# Editing a nanobody against an AraC-type domain

The target is an AraC-type arabinose-binding/dimerisation domain-containing protein from Balneolales.

Target sequence: MAVRCEITYPSGDQFPERGILSETVHKNDHTALVVMHLAPGEELNEHTSKFPVWIQTMDGQGVLKTPTEEHEMRPGTWIFLNPSEEHAVYPSGDRILRFALVIMK

Starting nanobody (numbered sequentially, as is the target): QVQLQESGGGLVQPGGSLRLSCAASGSVSSINMMGWYRQAPGKQRELVAAIIEDLGPYYADSVKGRFTISRDNAKNTVYLQMNSLKPEDTAVYYCTASLSGEAKLYWGQGTQVTVSS

In silico complex, binder last:
């Protein structure tokens, strides 16, 4: 198969009321497409990624922080992170924060 | 479907160490995240540590530098090494996992950790 077409749908019964969920949509030797689900109040404190990554906010709101920058995450926001760049993600408000990670290997 | 079985909980003095284990069975080749939550009496469940595929490990601020998460892929087992334990770490610890292509979090039954003098 030379072309991949993936569709991600909301799944109310599969969304955690609390916690963090990682949904791998597609993965191969060159890239991974992941959707993260952060319940309100769940934070991804300072961490790094092994690979460069694009982050696209799909739903909800939040903030991505680095040691030197702070960026609002709203549906449609795209943020690029270099490998080893320390960052944290904080959901805002009462809604789940959903964002896509495009990981480039 | 994935089933998760925790072990390694117990009673320990402040400053002591414990190592939690969680063995996964079922559709284990699809697991893209494993982690640990904890819940103390009367408190909300909180994420403690996670290994997310293709990303570095994650730790809550309250445990950074004291706890280490690791995964043995050959055994489909995740570990939480807990050092320098404090009474505030007393909780039921739950193993969790998510699978590729699912928006669902799987939970183990939990293991009690009690830190008391």
């Amino acid at each position: 198969m030379a072309v991949r077409c993936e569709i991600t749908y909301p799944s109310g019964d599969q969304f955690p009321e609390r916690g963090i969920l990682s949904e791998t949509v597609h993965k191969n030797d060159h890239t991974a497409l992941v959707v993260m689900h952060l319940a309100p109040g769940e934070e991804l404190n300072e961490h790094t990624s092994k690979f460069p990554v694009w982050i696209q906010t799909m739903d909800g709101q939040g903030v991505l922080k680095t040691p030197t920058e702070e960026h609002e995450m709203r549906p449609g926001t795209w943020i690029f992170l270099n490998p080893s760049e320390e960052h944290a993600v904080y959901p805002s408000g009462d809604r789940i924060l959903r964002f896509a990670l495009v990981i480039m290997k | 479907q994935v089933q998760l079985q925790e072990s390694g909980g117990g009673l320990v003095q402040p400053g002591g160490s414990l190592r939690l284990s969680c063995a996964a069975s079922g559709s284990v080749s699809s697991i893209n995240m494993m982690g640990w939550y904890r819940q103390a009496p009367g408190k909300q469940r909180e994420l403690v540590a996670a290994i997310i595929e293709d990303l570095g490990p994650y730790y809550a601020d309250s445990v950074k530098g004291r706890f280490t998460i690791s995964r043995d892929n050959a055994k489909n087992t995740v570990y939480l090494q807990m050092n320098s334990l404090k009474p505030e770490d007393t909780a039921v610890y739950y193993c969790t996992a998510s699978l590729s292509g699912e928006a669902k979090l799987y939970w183990g039954q939990g293991t009690q950790v009690t830190v008391s003098s």

All structures here are modelled, so every effect on binding is a prediction, not a measurement.

## 1. Leu55 to Phe

Q: With Leu55 to Phe in CDR2, does the nanobody bind more tightly or more loosely than the starting design, our first reference?

A: More loosely, by prediction. Neither version settles into a reliable position on the target, so no contact explains the setback.

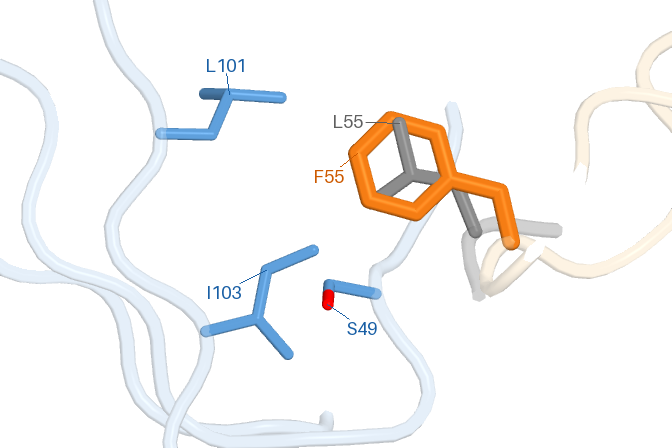
Binder Leu55 to Phe near target Ser49, Leu101 and Ile103, with the old side chain gray, the new one orange and target residues blue. These views use one predicted model apiece and draw its polar contacts as dashes; the description keeps to bonds found in a majority of the models.

## 2. Tyr59 to Asp

Q: Does Tyr59 to Asp in CDR2 make a better binder than the reference?

A: No, they are predicted to be on par. The reference has no dependable pose, and the new aspartate finds no lasting partner on the target.

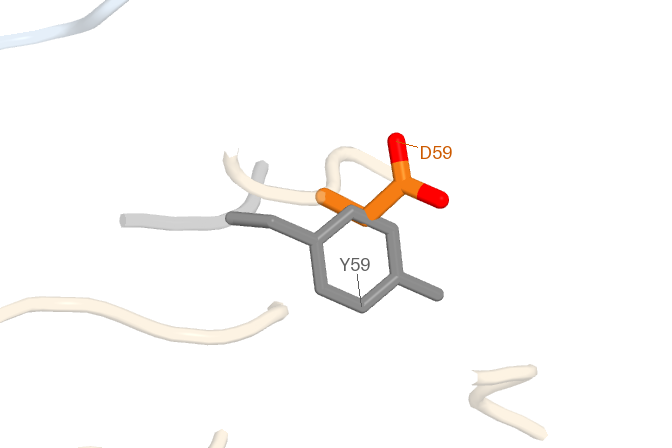
Binder Tyr59 to Asp, with no target residue close enough to draw.

## 3. Glu53 to Asp

Q: How does Glu53 to Asp in CDR2 alter recognition of the target?

A: Predicted recognition is essentially unchanged. The side chain shortens but keeps its charge, and the nanobody's placement stays uncertain.

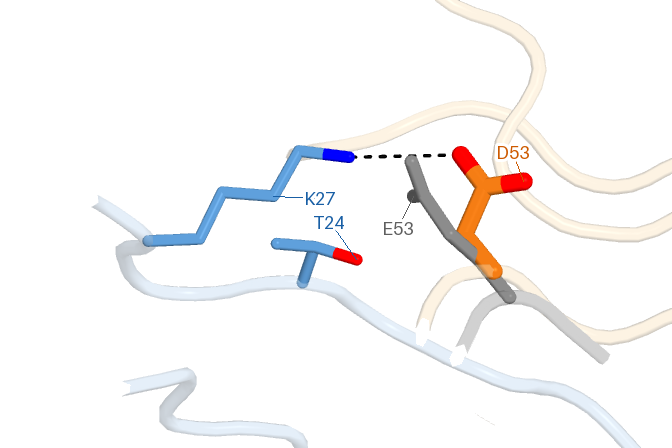
Binder Glu53 to Asp near target Thr24 and Lys27.

## 4. Asn32 to Ser, Tyr58 to Asn and Ala103 to Val

Q: What do Asn32 to Ser (CDR1), Tyr58 to Asn (CDR2) and Ala103 to Val (CDR3) together do to complex formation?

A: They are predicted to favour it, and this mutant becomes the reference. A defined pose now emerges. Ser32 hydrogen-bonds to the backbone of target Ser22. Asn58 rests against target Leu44 and Asn45, bonding to the latter's backbone. Val103 nestles among target Tyr9, Phe15, Leu21 and Glu23, a largely nonpolar patch that plausibly suits it. The edits arrive together, so none can take the credit alone.

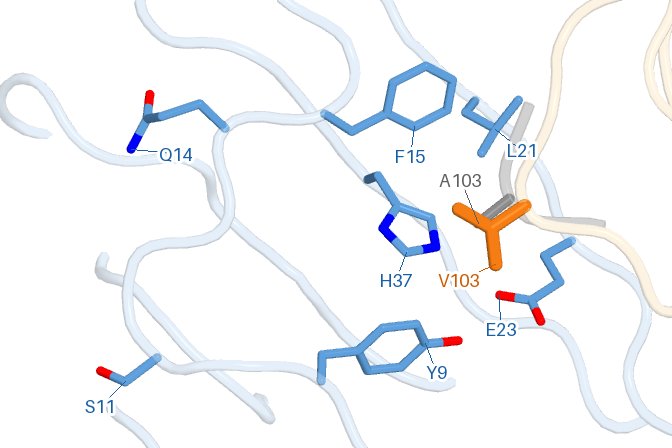
Binder Ala103 to Val with target residues including Tyr9, Phe15, Leu21 and Glu23.

## 5. Glu53 to His

Q: Is the Glu53 to His mutant a tighter or a looser binder?

A: Neither; its predicted affinity matches the reference. A salt bridge to target Lys27 becomes a hydrogen bond, and binder Arg45 loses a backbone hydrogen bond to target Arg18. The negative charge at 53 seems dispensable.

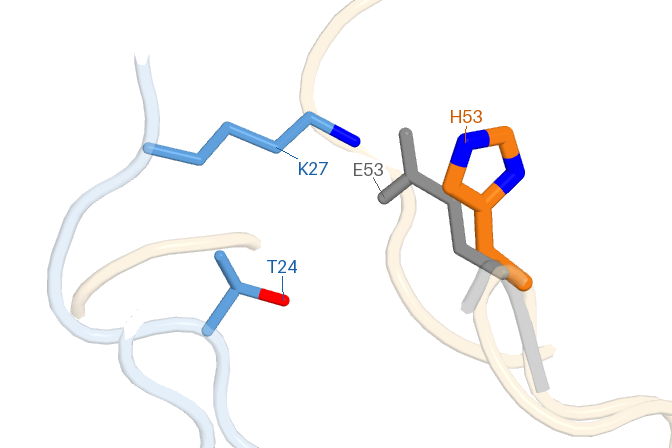
Binder Glu53 to His near target Thr24 and Lys27.

## 6. Pro57 to Val

Q: Would Pro57 to Val in CDR2 improve on the reference?

A: No, the two are expected to bind about equally. Proline only grazes target Asn45, and valine only grazes target His47, suggesting a peripheral position. Binder Arg45 and Tyr59 lose backbone hydrogen bonds to the target at no evident cost.

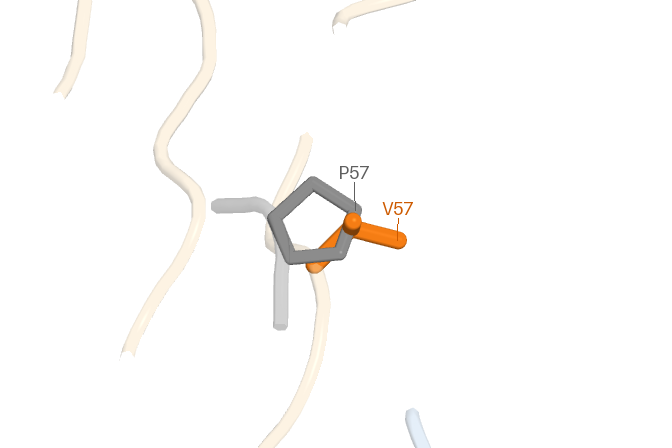
Binder Pro57 to Val, with no target residue near enough to show.

## 7. Ser32 to Tyr

Q: How does Ser32 to Tyr in CDR1 affect recognition?

A: Recognition is predicted to worsen. Serine hydrogen-bonds to the backbone of target Ser22, whereas the tyrosine mutant has no trustworthy pose. A bulky ring may not fit so close to the target strand.

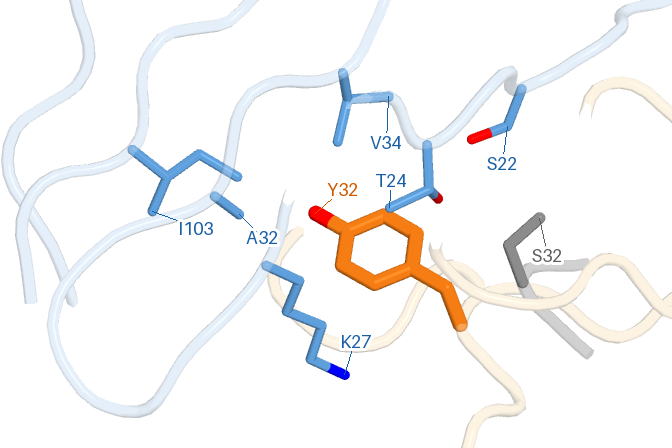
Binder Ser32 to Tyr with target residues including Ser22, Thr24 and Lys27.

## 8. Tyr59 to Ser

Q: What is the outlook for complex formation with Tyr59 to Ser?

A: It is predicted to be unaffected. Tyr59 bonds to target Asn45 through its own backbone, and serine keeps no consistent contact. As with aspartate earlier, the ring appears unnecessary.

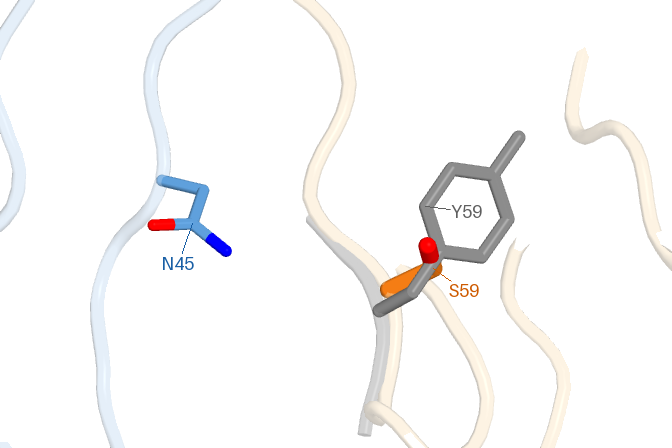
Binder Tyr59 to Ser beside target Asn45.

## 9. Asp54 to Gly

Q: Does Asp54 to Gly in CDR2 tighten or loosen binding?

A: Neither, according to the prediction. Aspartate forms a salt bridge with target Lys27 and leans on target Ile103, while glycine merely brushes target Ser49 and Ile103. Either aspartate contributes little, or new packing elsewhere, such as binder Val103 against target His37, offsets its loss.

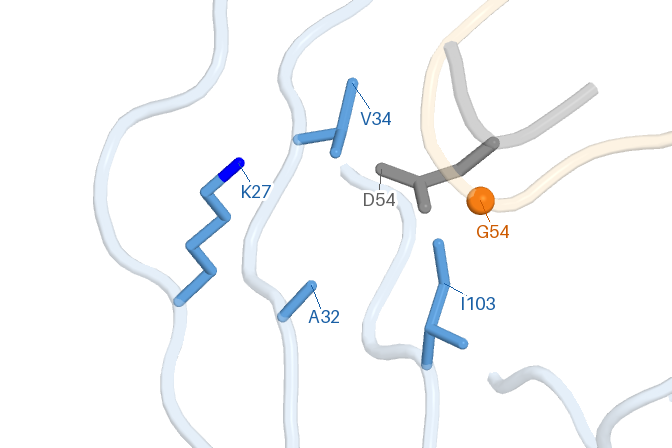
Binder Asp54 to Gly near target Lys27, Ala32, Val34 and Ile103.

## 10. Asp54 to Glu

Q: Is the Asp54 to Glu mutant a better binder than the reference?

A: Yes, it is predicted to be far better, and it becomes the reference. Leaving target Lys27 and Ile103, the side chain lies against target Ala32 and Val34 and forms a salt bridge with target Lys105. In CDR3, Ser100 gains a hydrogen bond to the backbone of target Thr24 as Gly101 loses one. Since glycine and aspartate fare alike, reach probably matters: the extra methylene can cover nonpolar surface while carrying the charge farther.

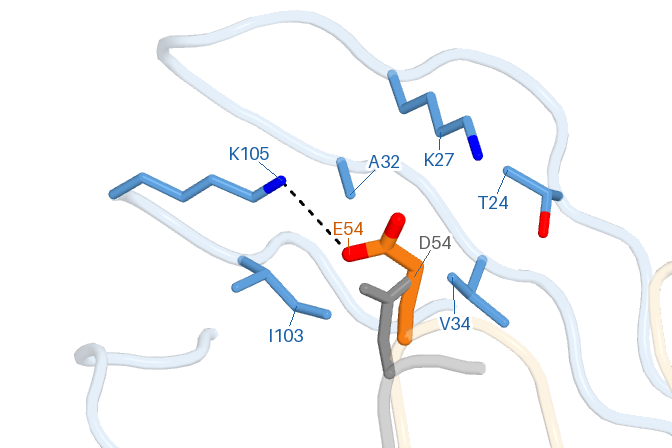
Binder Asp54 to Glu with target residues including Lys27, Ala32, Val34 and Lys105.

## 11. Ser98 to Asn

Q: How does Ser98 to Asn in CDR3 change recognition?

A: Modelled recognition stays about the same. Both small polar residues touch target Leu21 and hydrogen-bond to the backbone of target Ser22, so they seem to do the same job.

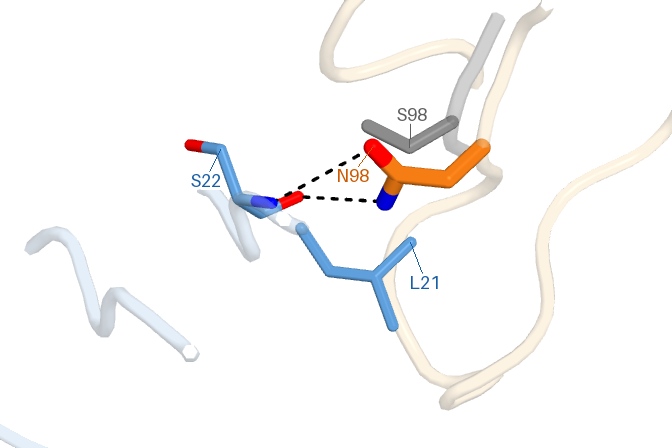
Binder Ser98 to Asn beside target Leu21 and Ser22.

## 12. Met33 to Glu

Q: What effect should Met33 to Glu in CDR1 have on complex formation?

A: It is predicted to favour the complex, and this mutant is the new reference. Methionine lies along target Ile20, Leu21 and Ser22; glutamate instead hydrogen-bonds to both the backbone and side chain of Ser22. Binder Leu47, Ala50 and Glu54 gain packing on target Gly19, Ile20 and Ile103, respectively, while binder Glu53 loses target Thr24 and binder Val103 loses target Tyr9. The carboxylate probably helps by satisfying polar groups that methionine can only cover.

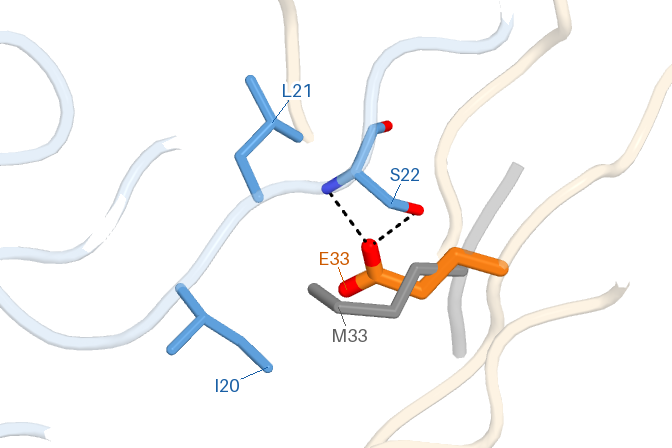
Binder Met33 to Glu beside target Ile20, Leu21 and Ser22.

## 13. Leu55 to Ile

Q: Is binding tighter or looser with Leu55 to Ile?

A: Neither; computed affinity is level with the reference. Isoleucine keeps leucine's contacts with target Met36 and Leu44 and adds target His47 and Leu101. Touching more residues brings no evident benefit.

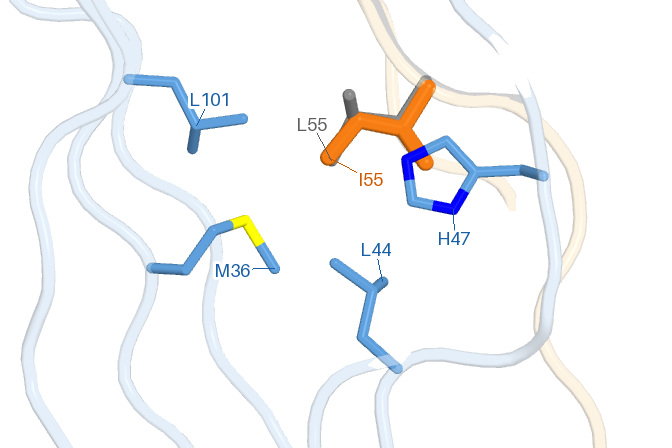
Binder Leu55 to Ile among target Met36, Leu44, His47 and Leu101.

## 14. Leu55 to Arg

Q: Does Leu55 to Arg give a better binder?

A: No, the prediction puts them on par. Arginine gives up target Met36, keeps target Leu44, packs against target His47, and makes hydrogen bonds with target His47 and His87. These polar contacts may compensate for the lost hydrophobic one.

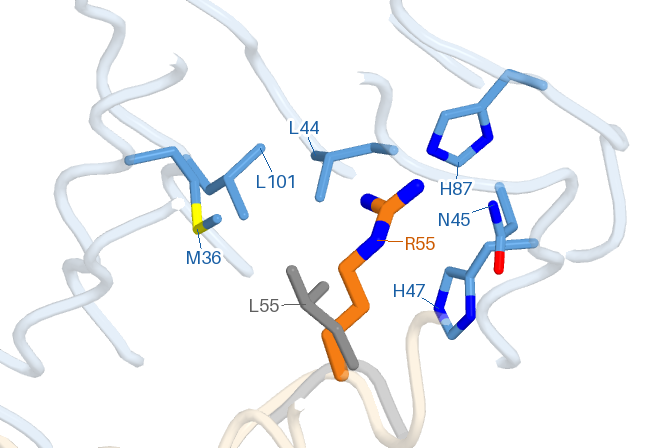
Binder Leu55 to Arg with target residues including Met36, Leu44, His47 and His87.

## 15. Asn58 to Tyr, Val103 to Gly and Lys104 to Arg

Q: How do Asn58 to Tyr in CDR2, with Val103 to Gly and Lys104 to Arg in CDR3, alter recognition?

A: Predicted recognition worsens greatly. Tyr58 retains the bonds to the backbone of target Glu43 and Asn45 but leaves target Ile20. Gly103 trades valine's packing on target Phe15, Leu21 and Glu23 for a backbone hydrogen bond to Glu23. Arg104 rests on Phe15, which lysine only skims. Binder Gln44, Leu47 and Ala50 also lose contacts along target residues 18 to 20. Lost nonpolar packing is a plausible cause, but no single edit can be blamed.

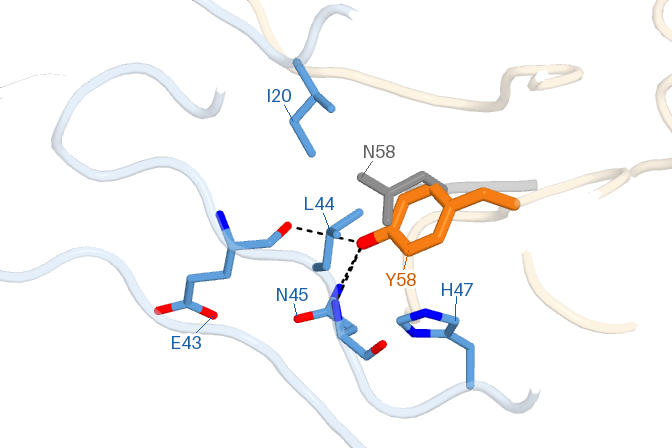
Binder Asn58 to Tyr near target Ile20, Glu43, Leu44, Asn45 and His47.

## 16. Leu105 to Ser

Q: What does Leu105 to Ser in CDR3 mean for complex formation?

A: The complex is predicted to be strongly disfavoured. Leucine packs against target Leu21, which serine hardly reaches. Binder Ala50 and Glu54 also slip off target Ile20 and Val34. The leucine pairing likely acts as a hydrophobic anchor that a small polar residue cannot replace.

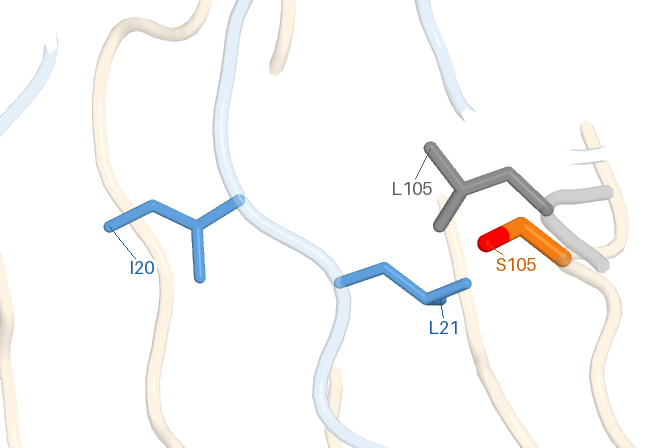
Binder Leu105 to Ser near target Ile20 and Leu21.

## 17. Ser98 to Lys

Q: Is the Ser98 to Lys mutant tighter or looser than the reference?

A: Much looser, by prediction. In this reference, serine makes only light contact with target Leu21 and Ser22. Lysine packs on Leu21 and gains a salt bridge with target Glu23, yet binder Gly101 loses its backbone bond to target Thr24, and binder Gln44 and Glu54 lose packing. As asparagine was tolerated earlier, lysine's length or charge may disturb the surrounding fit.

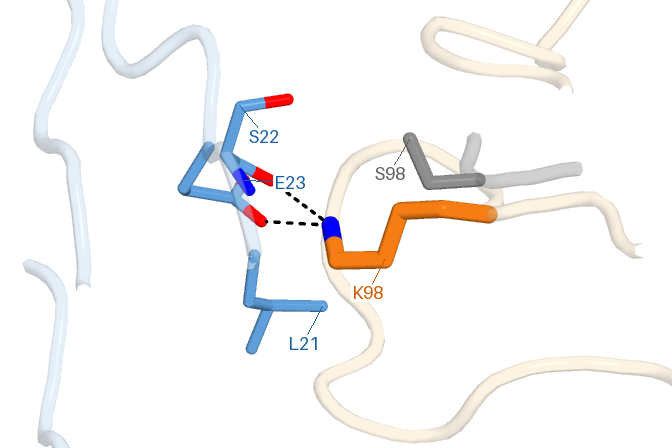
Binder Ser98 to Lys beside target Leu21, Ser22 and Glu23.

## The best design and what the target wants

The best design is mutant 12, carrying Asn32 to Ser, Met33 to Glu, Asp54 to Glu, Tyr58 to Asn and Ala103 to Val. It is predicted to bind far better than the start, with a confidently modelled interface.

Final sequence: QVQLQESGGGLVQPGGSLRLSCAASGSVSSISEMGWYRQAPGKQRELVAAIIEELGPNYADSVKGRFTISRDNAKNTVYLQMNSLKPEDTAVYYCTASLSGEVKLYWGQGTQVTVSS

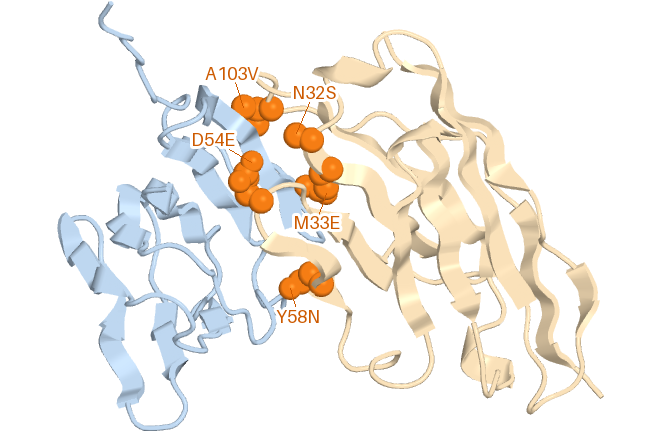
The whole final complex, with the target pale blue, the binder pale orange and side chains that differ from the start as orange spheres.

The predictions favour a binder that follows target residues 18 to 24, covering their nonpolar side chains and hydrogen-bonding to their backbone. Binder Leu105 and Val103 cover target Leu21, with Val103 also reaching Phe15, while binder Leu47 and Ala50 cover target Ile20. Binder Tyr37, Glu33 and the Ser100–Gly101 pair bond to target Ile20, Ser22 and Thr24, respectively.

In CDR2, the predictions favour glutamate at 54, apparently for its reach across target Ala32, Val34 and Ile103; its salt bridge to target Lys105 does not persist in the final model. Binder Asn58 bonds to the backbone of target Glu43 and Asn45, though it is never tested alone. Binder positions 53, 57 and 59 tolerate the changes tried, and 55 accepts isoleucine or arginine, although phenylalanine fares worse in the starting design.

The models argue against a bulky ring at binder position 32, lysine at 98, serine at 105, and the combination of Tyr58, Gly103 and Arg104. They favour small polar residues at 32 and 98 and intact hydrophobic cover over target Leu21, and an added salt bridge is no guarantee of improvement.